Substitutions in a Minibinder Directed at an HTH LuxR-Type Domain-Containing Protein

The target was an HTH luxR-type domain-containing protein from Actinomycetes.

Target sequence, possibly a single domain of the protein: MTVLDIRIHEGPDPRLSAREIEVLTTWLVSDSKSEASRALYLSMGTVNTHLSRIRAKYSAVGRTAPTKAALLARALQDGFIDIDDL

Starting sequence of the 92-residue minibinder: SALLVRMVMKLVRAAESGNPELTEDAIDEFARDLGRNYGYEEQFRRFARKNGMYEAIYEESNLSEVLLMDALDFLDEMGFDVAAVLEAIMAQ

Here is the predicted structure of the unmutated complex.
Amino acid sequence: MTVLDIRIHEGPDPRLSAREIEVLTTWLVSDSKSEASRALYLSMGTVNTHLSRIRAKYSAVGRTAPTKAALLARALQDGFIDIDDL
Amino acid sequence: SALLVRMVMKLVRAAESGNPELTEDAIDEFARDLGRNYGYEEQFRRFARKNGMYEAIYEESNLSEVLLMDALDFLDEMGFDVAAVLEAIMAQ
């Protein structure tokens, strides 16, 4: 990793917790909230709460992600998901 | 599209009302509007079941945000320009 890793398109750190990263990455590889809910052993309401918090953290640093596709782009940018695993 | 913006806004306003029956009706209307205008009613109803959109009415403290994001996710999946739809909604 070099100084160039501090890049505008990757932008400021949203400071997601380890649990938030787990919820995000599981959601991104799931076909639905019901699938993510089962994989995480969480209710869909709890998944919604985590996703709302994750989106708010991205928005707070100017990197809004209103859709699953936008969140996938952010997770790739931030290294939470490897494109080779998709 | 002005039509997609109106459809999404009707859903959001119903969610903001705090009335579960109006919100349930709004989800159904959104499905029917998708069917009448784009042919996606059945696809949306499957999406809504798998993503708990009706259950959210009784479970979520931020219901309008949850339903907005679910609607945008569906529209994005169907290939609509959701960035434009969201921008128009936020300008309201």
């Amino acid at each position: 990793m070099t100084v160039l890793d501090i890049r505008i398109h990757e932008g400021p750190d949203p400071r997601l917790s380890a649990r938030e990263i787990e919820v995000l990455t599981t959601w991104l590889v799931s076909d639905s909230k019901s699938e993510a809910s089962r994989a995480l052993y969480l209710s869909m309401g709890t998944v919604n709460t985590h996703l709302s918090r994750i989106r708010a953290k991205y928005s707070a640093v100017g990197r809004t992600a209103p859709t699953k596709a936008a969140l996938l782009a952010r997770a790739l940018q931030d290294g939470f998901i490897d494109i080779d695993d998709l | 599209s002005a039509l997609l913006v109106r459809m999404v806004m009707k859903l959001v306003r119903a969610a903001e009302s705090g009335n579960p029956e109006l919100t349930e009706d709004a989800i159904d209307e959104f499905a029917r509007d998708l069917g009448r205008n784009y042919g996606y009613e059945e696809q949306f109803r499957r999406f809504a079941r798998k993503n708990g959109m009706y259950e959210a009415i009784y479970e979520e403290s931020n219901l309008s945000e949850v339903l907005l994001m679910d609607a945008l996710d569906f529209l994005d999946e169907m290939g609509f320009d959701v960035a434009a739809v969201l921008e128009a909604i936020m300008a309201q």

Every structure and binding outcome described here was predicted by computation, and none was measured.

(1) With D73E, the modelled complex seemed more loosely bound than that of the starting design. Asp73, in helix 5 of the binder, had formed a hydrogen bond to the backbone of target Lys68, whereas the glutamate only rested against that residue. Elsewhere, binder Glu65 gained a salt bridge to target Arg55, and binder Lys50 lost its packing against target Ser32. Because the charge was conserved, the likely problem was the extra methylene group, which would carry the carboxylate out of position for the backbone bond.

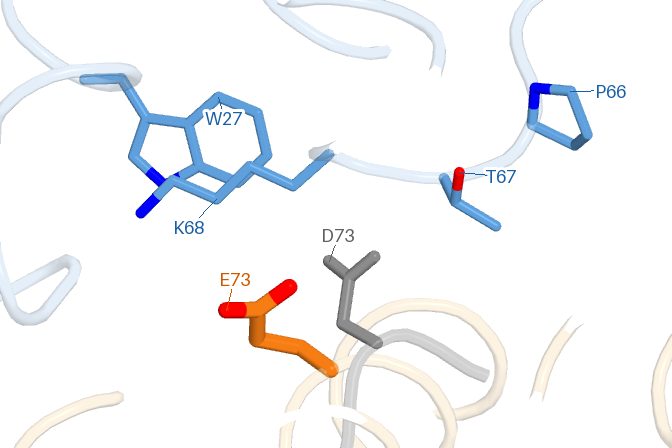
The D73E site beside target Trp27, Pro66, Thr67 and Lys68, with the old side chain in gray, the new one in orange and target residues in blue. Only one of the repeated predictions is pictured each time, with dashes for its possible hydrogen bonds; only those that persist from model to model count as bonds in the text.

(2) Introducing N51W and L72H into the binder greatly decreased its predicted affinity for the target. Asn51, in binder helix 3, had lain against target Lys33 and hydrogen-bonded to its backbone, while Leu72, in helix 5, had only grazed target Thr67. The mutant could not be placed reliably on the target. An indole may have been too large for the space occupied by the asparagine, but the effects of the two substitutions could not be separated.

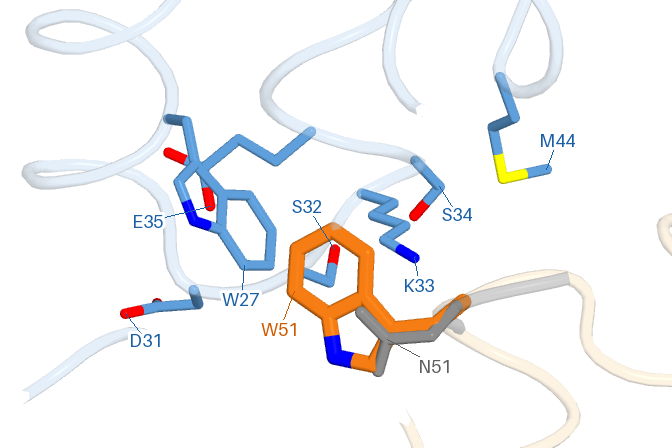
N51W, with the mutant overlaid on the earlier design's pose, near target Trp27, Ser32, Lys33, Ser34 and Met44.

(3) Mutant N51H was predicted to be strongly affinity-lowering relative to the starting design. No dependable binding arrangement emerged, so the contacts of the histidine were unknown. Histidine can donate and accept hydrogen bonds, as asparagine can, but it does so from a larger, rigid ring. The result suggested that polarity alone was insufficient beside the backbone of target Lys33, and that size and geometry also mattered.

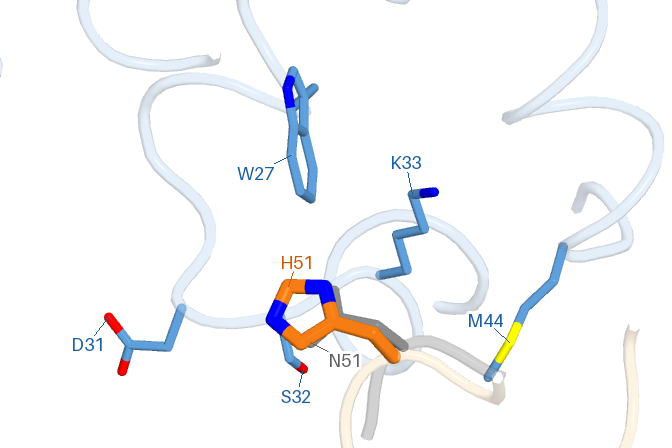
N51H and the surrounding target residues Trp27, Asp31, Ser32, Lys33 and Met44.

(4) After E65H and M69L, both in helix 5, the binder was expected to hold the target more loosely than the best design so far. The hydrogen bond from Glu65 to target Ser52 disappeared, and the histidine found no lasting partner. Leu69 still lay against target Arg55 and Pro66, as the methionine had. The lost hydrogen bond offered the more obvious explanation, although a poorer fit of the shorter, branched leucine could not be excluded.

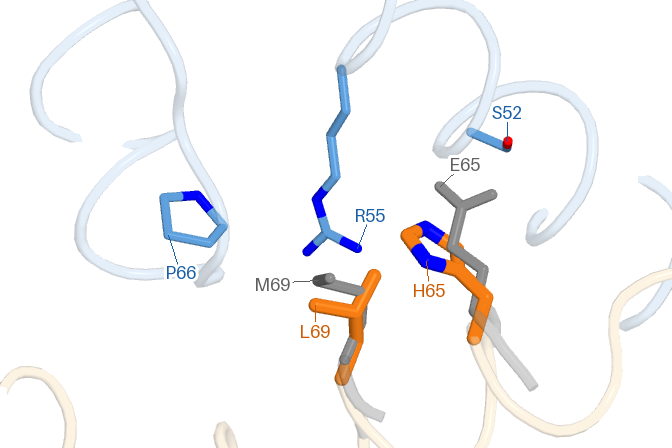
E65H and M69L with target Ser52, Arg55 and Pro66.

(5) Compared with the best design so far, D73Q gave much weaker computed binding. In place of the aspartate's hydrogen bond to the backbone of target Lys68, the glutamine made only marginal contact with target Trp27 and Lys68, and the binder shifted on the target. Glutamine is about as long as glutamate but uncharged, so the larger penalty suggested that charge mattered here in addition to length.

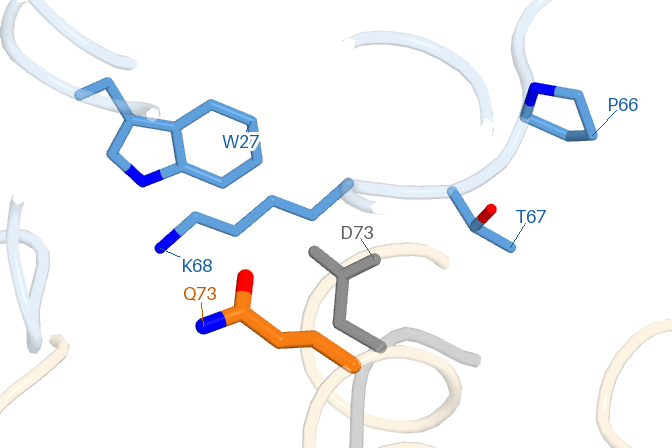
D73Q with target Trp27, Pro66, Thr67 and Lys68.

(6) With N51F, the predicted complex seemed far more loosely bound than the starting one. The binder's position became too uncertain for contacts to be assigned. A phenyl ring cannot reproduce the hydrogen bond between the asparagine amide and the backbone of target Lys33, and it needs more room. As with histidine and tryptophan, a ring appeared ill suited to this part of helix 3.

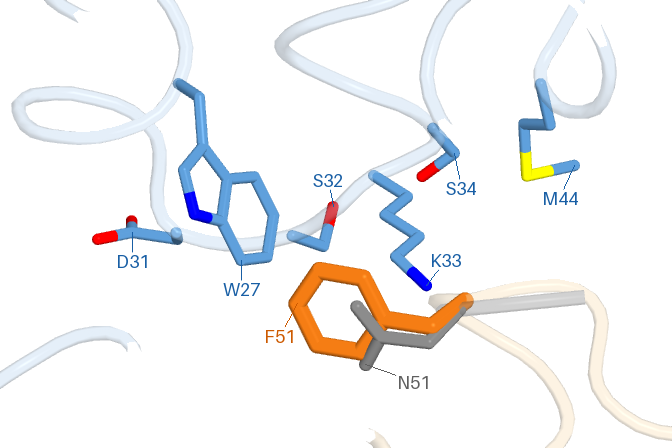
N51F, with the mutant overlaid on the earlier design's pose, beside target Trp27, Ser32, Lys33, Ser34 and Met44.

(7) Introducing K50W into helix 3 sharply decreased the binder's predicted affinity. Lys50 had leaned on target Ser32 and used its backbone to hydrogen-bond with target Ser34, but the mutant yielded no trustworthy pose. Tryptophan has the same backbone groups, so any effect on those bonds was probably indirect. Its bulk may have prevented the close approach they require, although the loss of positive charge could also have contributed.

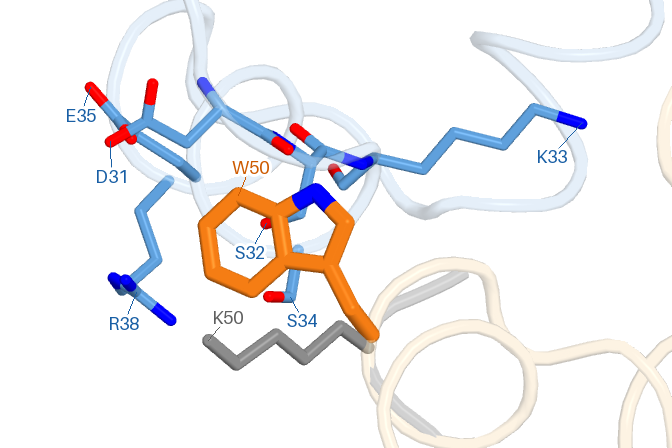
K50W, with the mutant overlaid on the earlier design's pose, near target Asp31 through Glu35 and Arg38.

(8) Mutant D73M was classed by the prediction as strongly affinity-lowering. The modelling did not settle on a credible complex. Methionine is long, flexible and largely nonpolar, and presumably could not replace the bond between binder Asp73 and the backbone of target Lys68. Covering a polar backbone group without supplying a hydrogen-bond partner is generally costly.

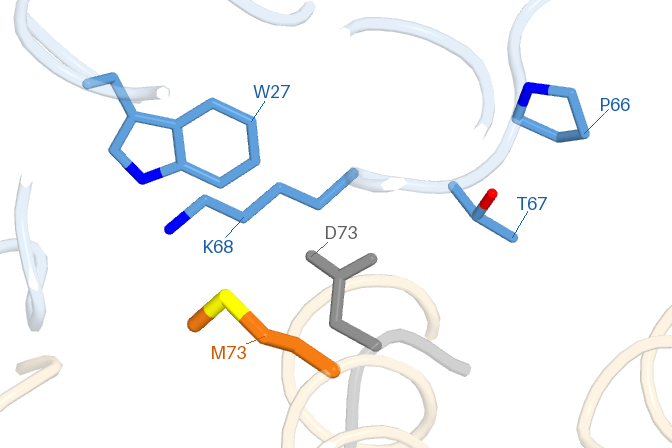
D73M alongside target Trp27, Pro66, Thr67 and Lys68.

(9) After D73N, the binder was predicted to hold the target far more loosely than the best design so far. Again, its placement was unreliable. This was an informative comparison, because asparagine nearly preserves the size and shape of aspartate while removing the charge. Together with the glutamate, glutamine and methionine mutants, it implied that the site at target Lys68 favored a side chain that was both short and negative. The starting design remained the best so far.

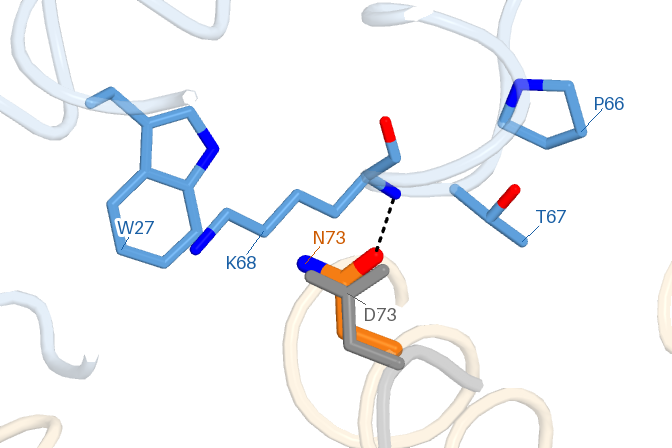
D73N next to target Trp27, Pro66, Thr67 and Lys68.

(10) Against the starting design, the combination of E60D and L86Y gave much stronger predicted binding. Glu60, in a binder loop, had touched and hydrogen-bonded to target Asn48, whereas the shorter aspartate kept no persistent contact. In binder helix 6, Leu86 had packed against target Pro66, and the tyrosine covered both Pro66 and Thr64. The broader aromatic surface on this target loop plausibly outweighed the lost bond, but neither substitution was tested alone. Both were carried forward.

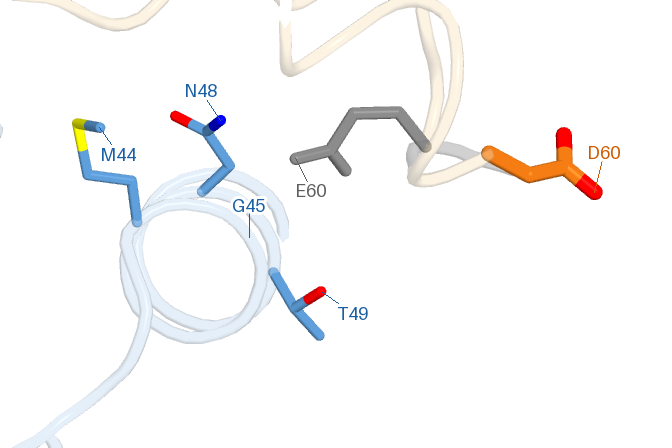
E60D with target Met44, Gly45, Asn48 and Thr49.

(11) With N51F and V66D added to this design, the modelled complex seemed far more loosely bound. Binder Asn51 had been in contact with target Ser32 and Lys33 and bonded to the backbone of the latter, while Val66, in helix 5, had rested on target Asn48. No reliable arrangement was found for the mutant. N51F had been highly damaging alone in the starting design and may have accounted for the whole loss, so the effect of a charge at position 66 remained unresolved.

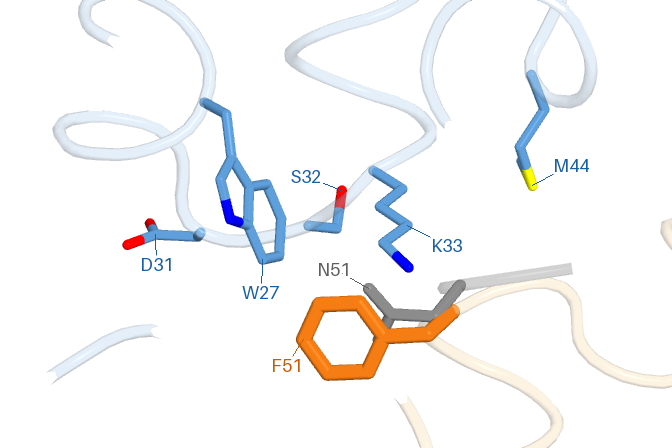
N51F among target Trp27, Asp31, Ser32, Lys33 and Met44.

(12) Introducing E65Y into helix 5 left the binder's predicted affinity essentially unchanged. The glutamate had both touched and hydrogen-bonded to target Ser52. The tyrosine gave up the bond but lay across target Ser52 and Arg55, and binder Val82 came to pack against target Thr67. The added packing appeared roughly to compensate for the missing polar interaction, and the substitution was not retained.

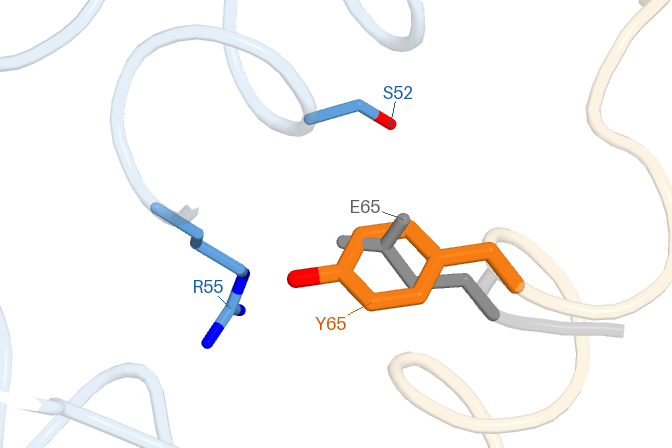
E65Y beside target Ser52 and Arg55.

(13) Mutant V82L was computed to be affinity-lowering relative to the best design so far. Val82, in binder helix 6, had only brushed target Thr67, and the larger leucine did no more. The contacts therefore did not explain the loss, and valine was kept.

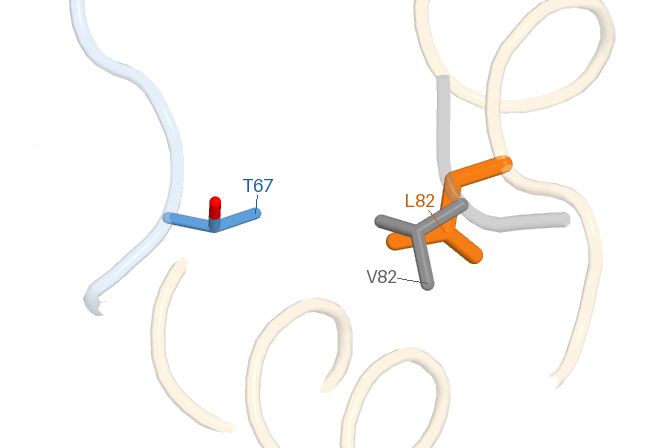
V82L near target Thr67.

(14) After A83I, the binder was expected to hold the target more tightly than the best design so far. Ala83, also in helix 6, had made no consistent contact, whereas the isoleucine just reached target Pro66. A larger aliphatic group may have helped shield the nonpolar proline ring from water, although so light a contact was at most a partial explanation. A83I was carried forward with E60D and L86Y.

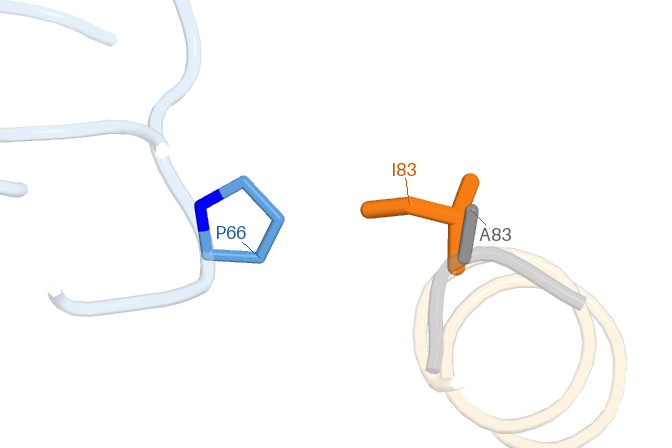
A83I near target Pro66.

(15) Compared with this updated design, E65I gave weaker predicted binding. The isoleucine lost the glutamate's hydrogen bond to target Ser52 and only skimmed that residue. Gains elsewhere did not make up the difference: binder Asp73 formed a salt bridge with target Arg55, and binder Asp76 and Tyr86 packed against target Thr67 and Thr64, respectively, the Thr64 contact having lapsed in the A83I design. Unlike tyrosine, the compact isoleucine apparently offered too little packing of its own to replace the bond.

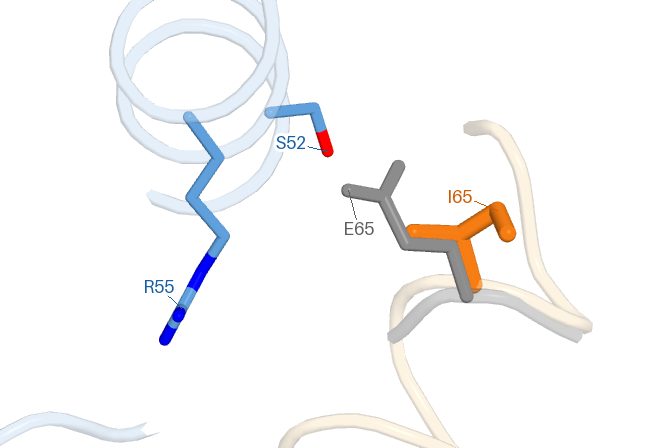
E65I with target Ser52 and Arg55.

(16) With N51D, the computed complex seemed more loosely bound than that of the best design so far. The aspartate kept both the contact with target Lys33 and the hydrogen bond to its backbone, but no longer packed against target Ser32. Its resemblance to asparagine probably explained why the penalty was smaller than with the rings tried here. The remaining loss may have reflected the missing contact or the cost of partly burying a charge, and no salt bridge to Lys33 appeared in compensation.

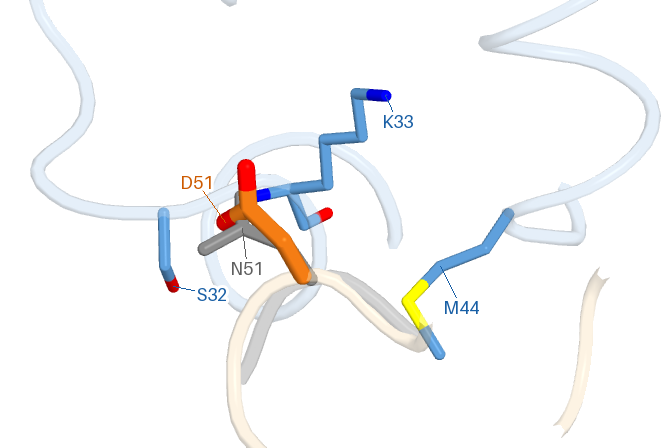
N51D beside target Ser32, Lys33 and Met44.

(17) Introducing M69Y into helix 5 increased the binder's predicted affinity over that of the best design so far. The tyrosine lay against target Arg55 and Pro66, the same partners as the methionine. In addition, binder Asp76, Ile83 and Tyr86 gained packing against target Thr67, Pro66 and Thor64's loop position, respectively. A flat aromatic ring generally pairs well with arginine and proline, and here it may also have seated helices 5 and 6 more snugly on the target loop. The substitution was retained.

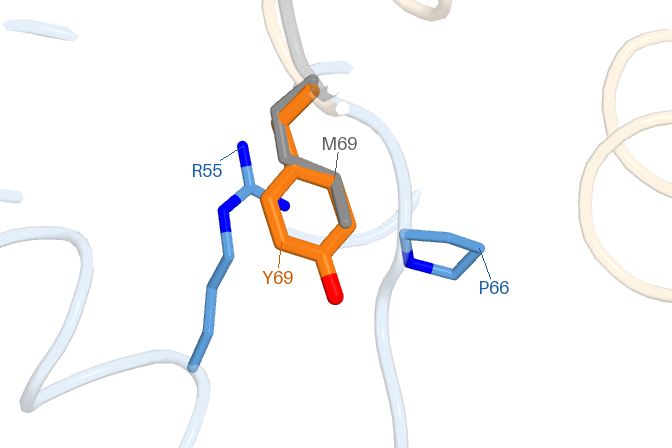
M69Y with target Arg55 and Pro66.

The best design overall carried E60D, M69Y, A83I and L86Y. Its interface was modelled with confidence, and it was predicted to bind much more strongly than the starting design.

Final sequence: SALLVRMVMKLVRAAESGNPELTEDAIDEFARDLGRNYGYEEQFRRFARKNGMYEAIYEDSNLSEVLLYDALDFLDEMGFDVIAVYEAIMAQ

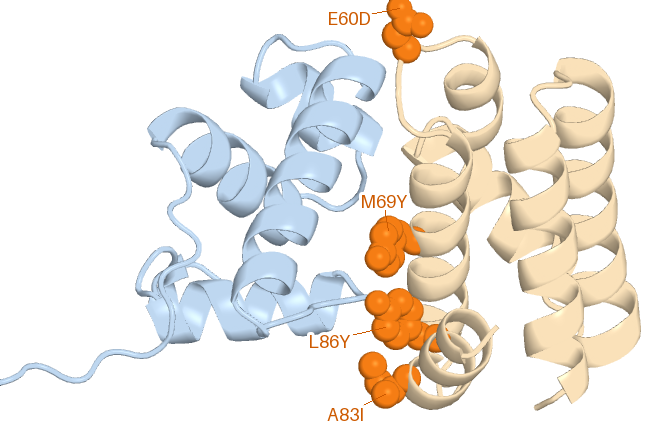
The whole final complex, with the target in pale blue, the binder in pale orange and the side chains that differ from the start as orange spheres.

Taken together, the predictions favored a binder that met the target's backbone with small, precisely placed polar side chains. Binder Asn51 bonded to the backbone of target Lys33, binder Asp73 to that of target Lys68, and even their closest chemical relatives fared worse. Binder Lys50 supported the first site through target Ser32 and Ser34. At binder position 65, a glutamate bonded to target Ser52 and a tyrosine spread over Ser52 and Arg55 served about equally well. The final model also paired binder Asp70 with target Lys33 in a salt bridge, binder Glu59 with the backbone of target Gly45, and binder Val66 with target Asn48, although none of these positions was tested in isolation.

The predicted gains accompanied larger aromatic or aliphatic side chains around target Pro66: tyrosine at binder position 69, isoleucine at 83 and, with the caveat that it was introduced together with E60D, tyrosine at 86. The bond from binder position 60 to target Asn48 appeared dispensable in that combination. Added bulk was not favored everywhere, and the predictions argued against tryptophan at binder position 50, rings or a negative charge at 51, isoleucine and possibly histidine at 65, longer or uncharged side chains at 73, and leucine in place of valine at 82.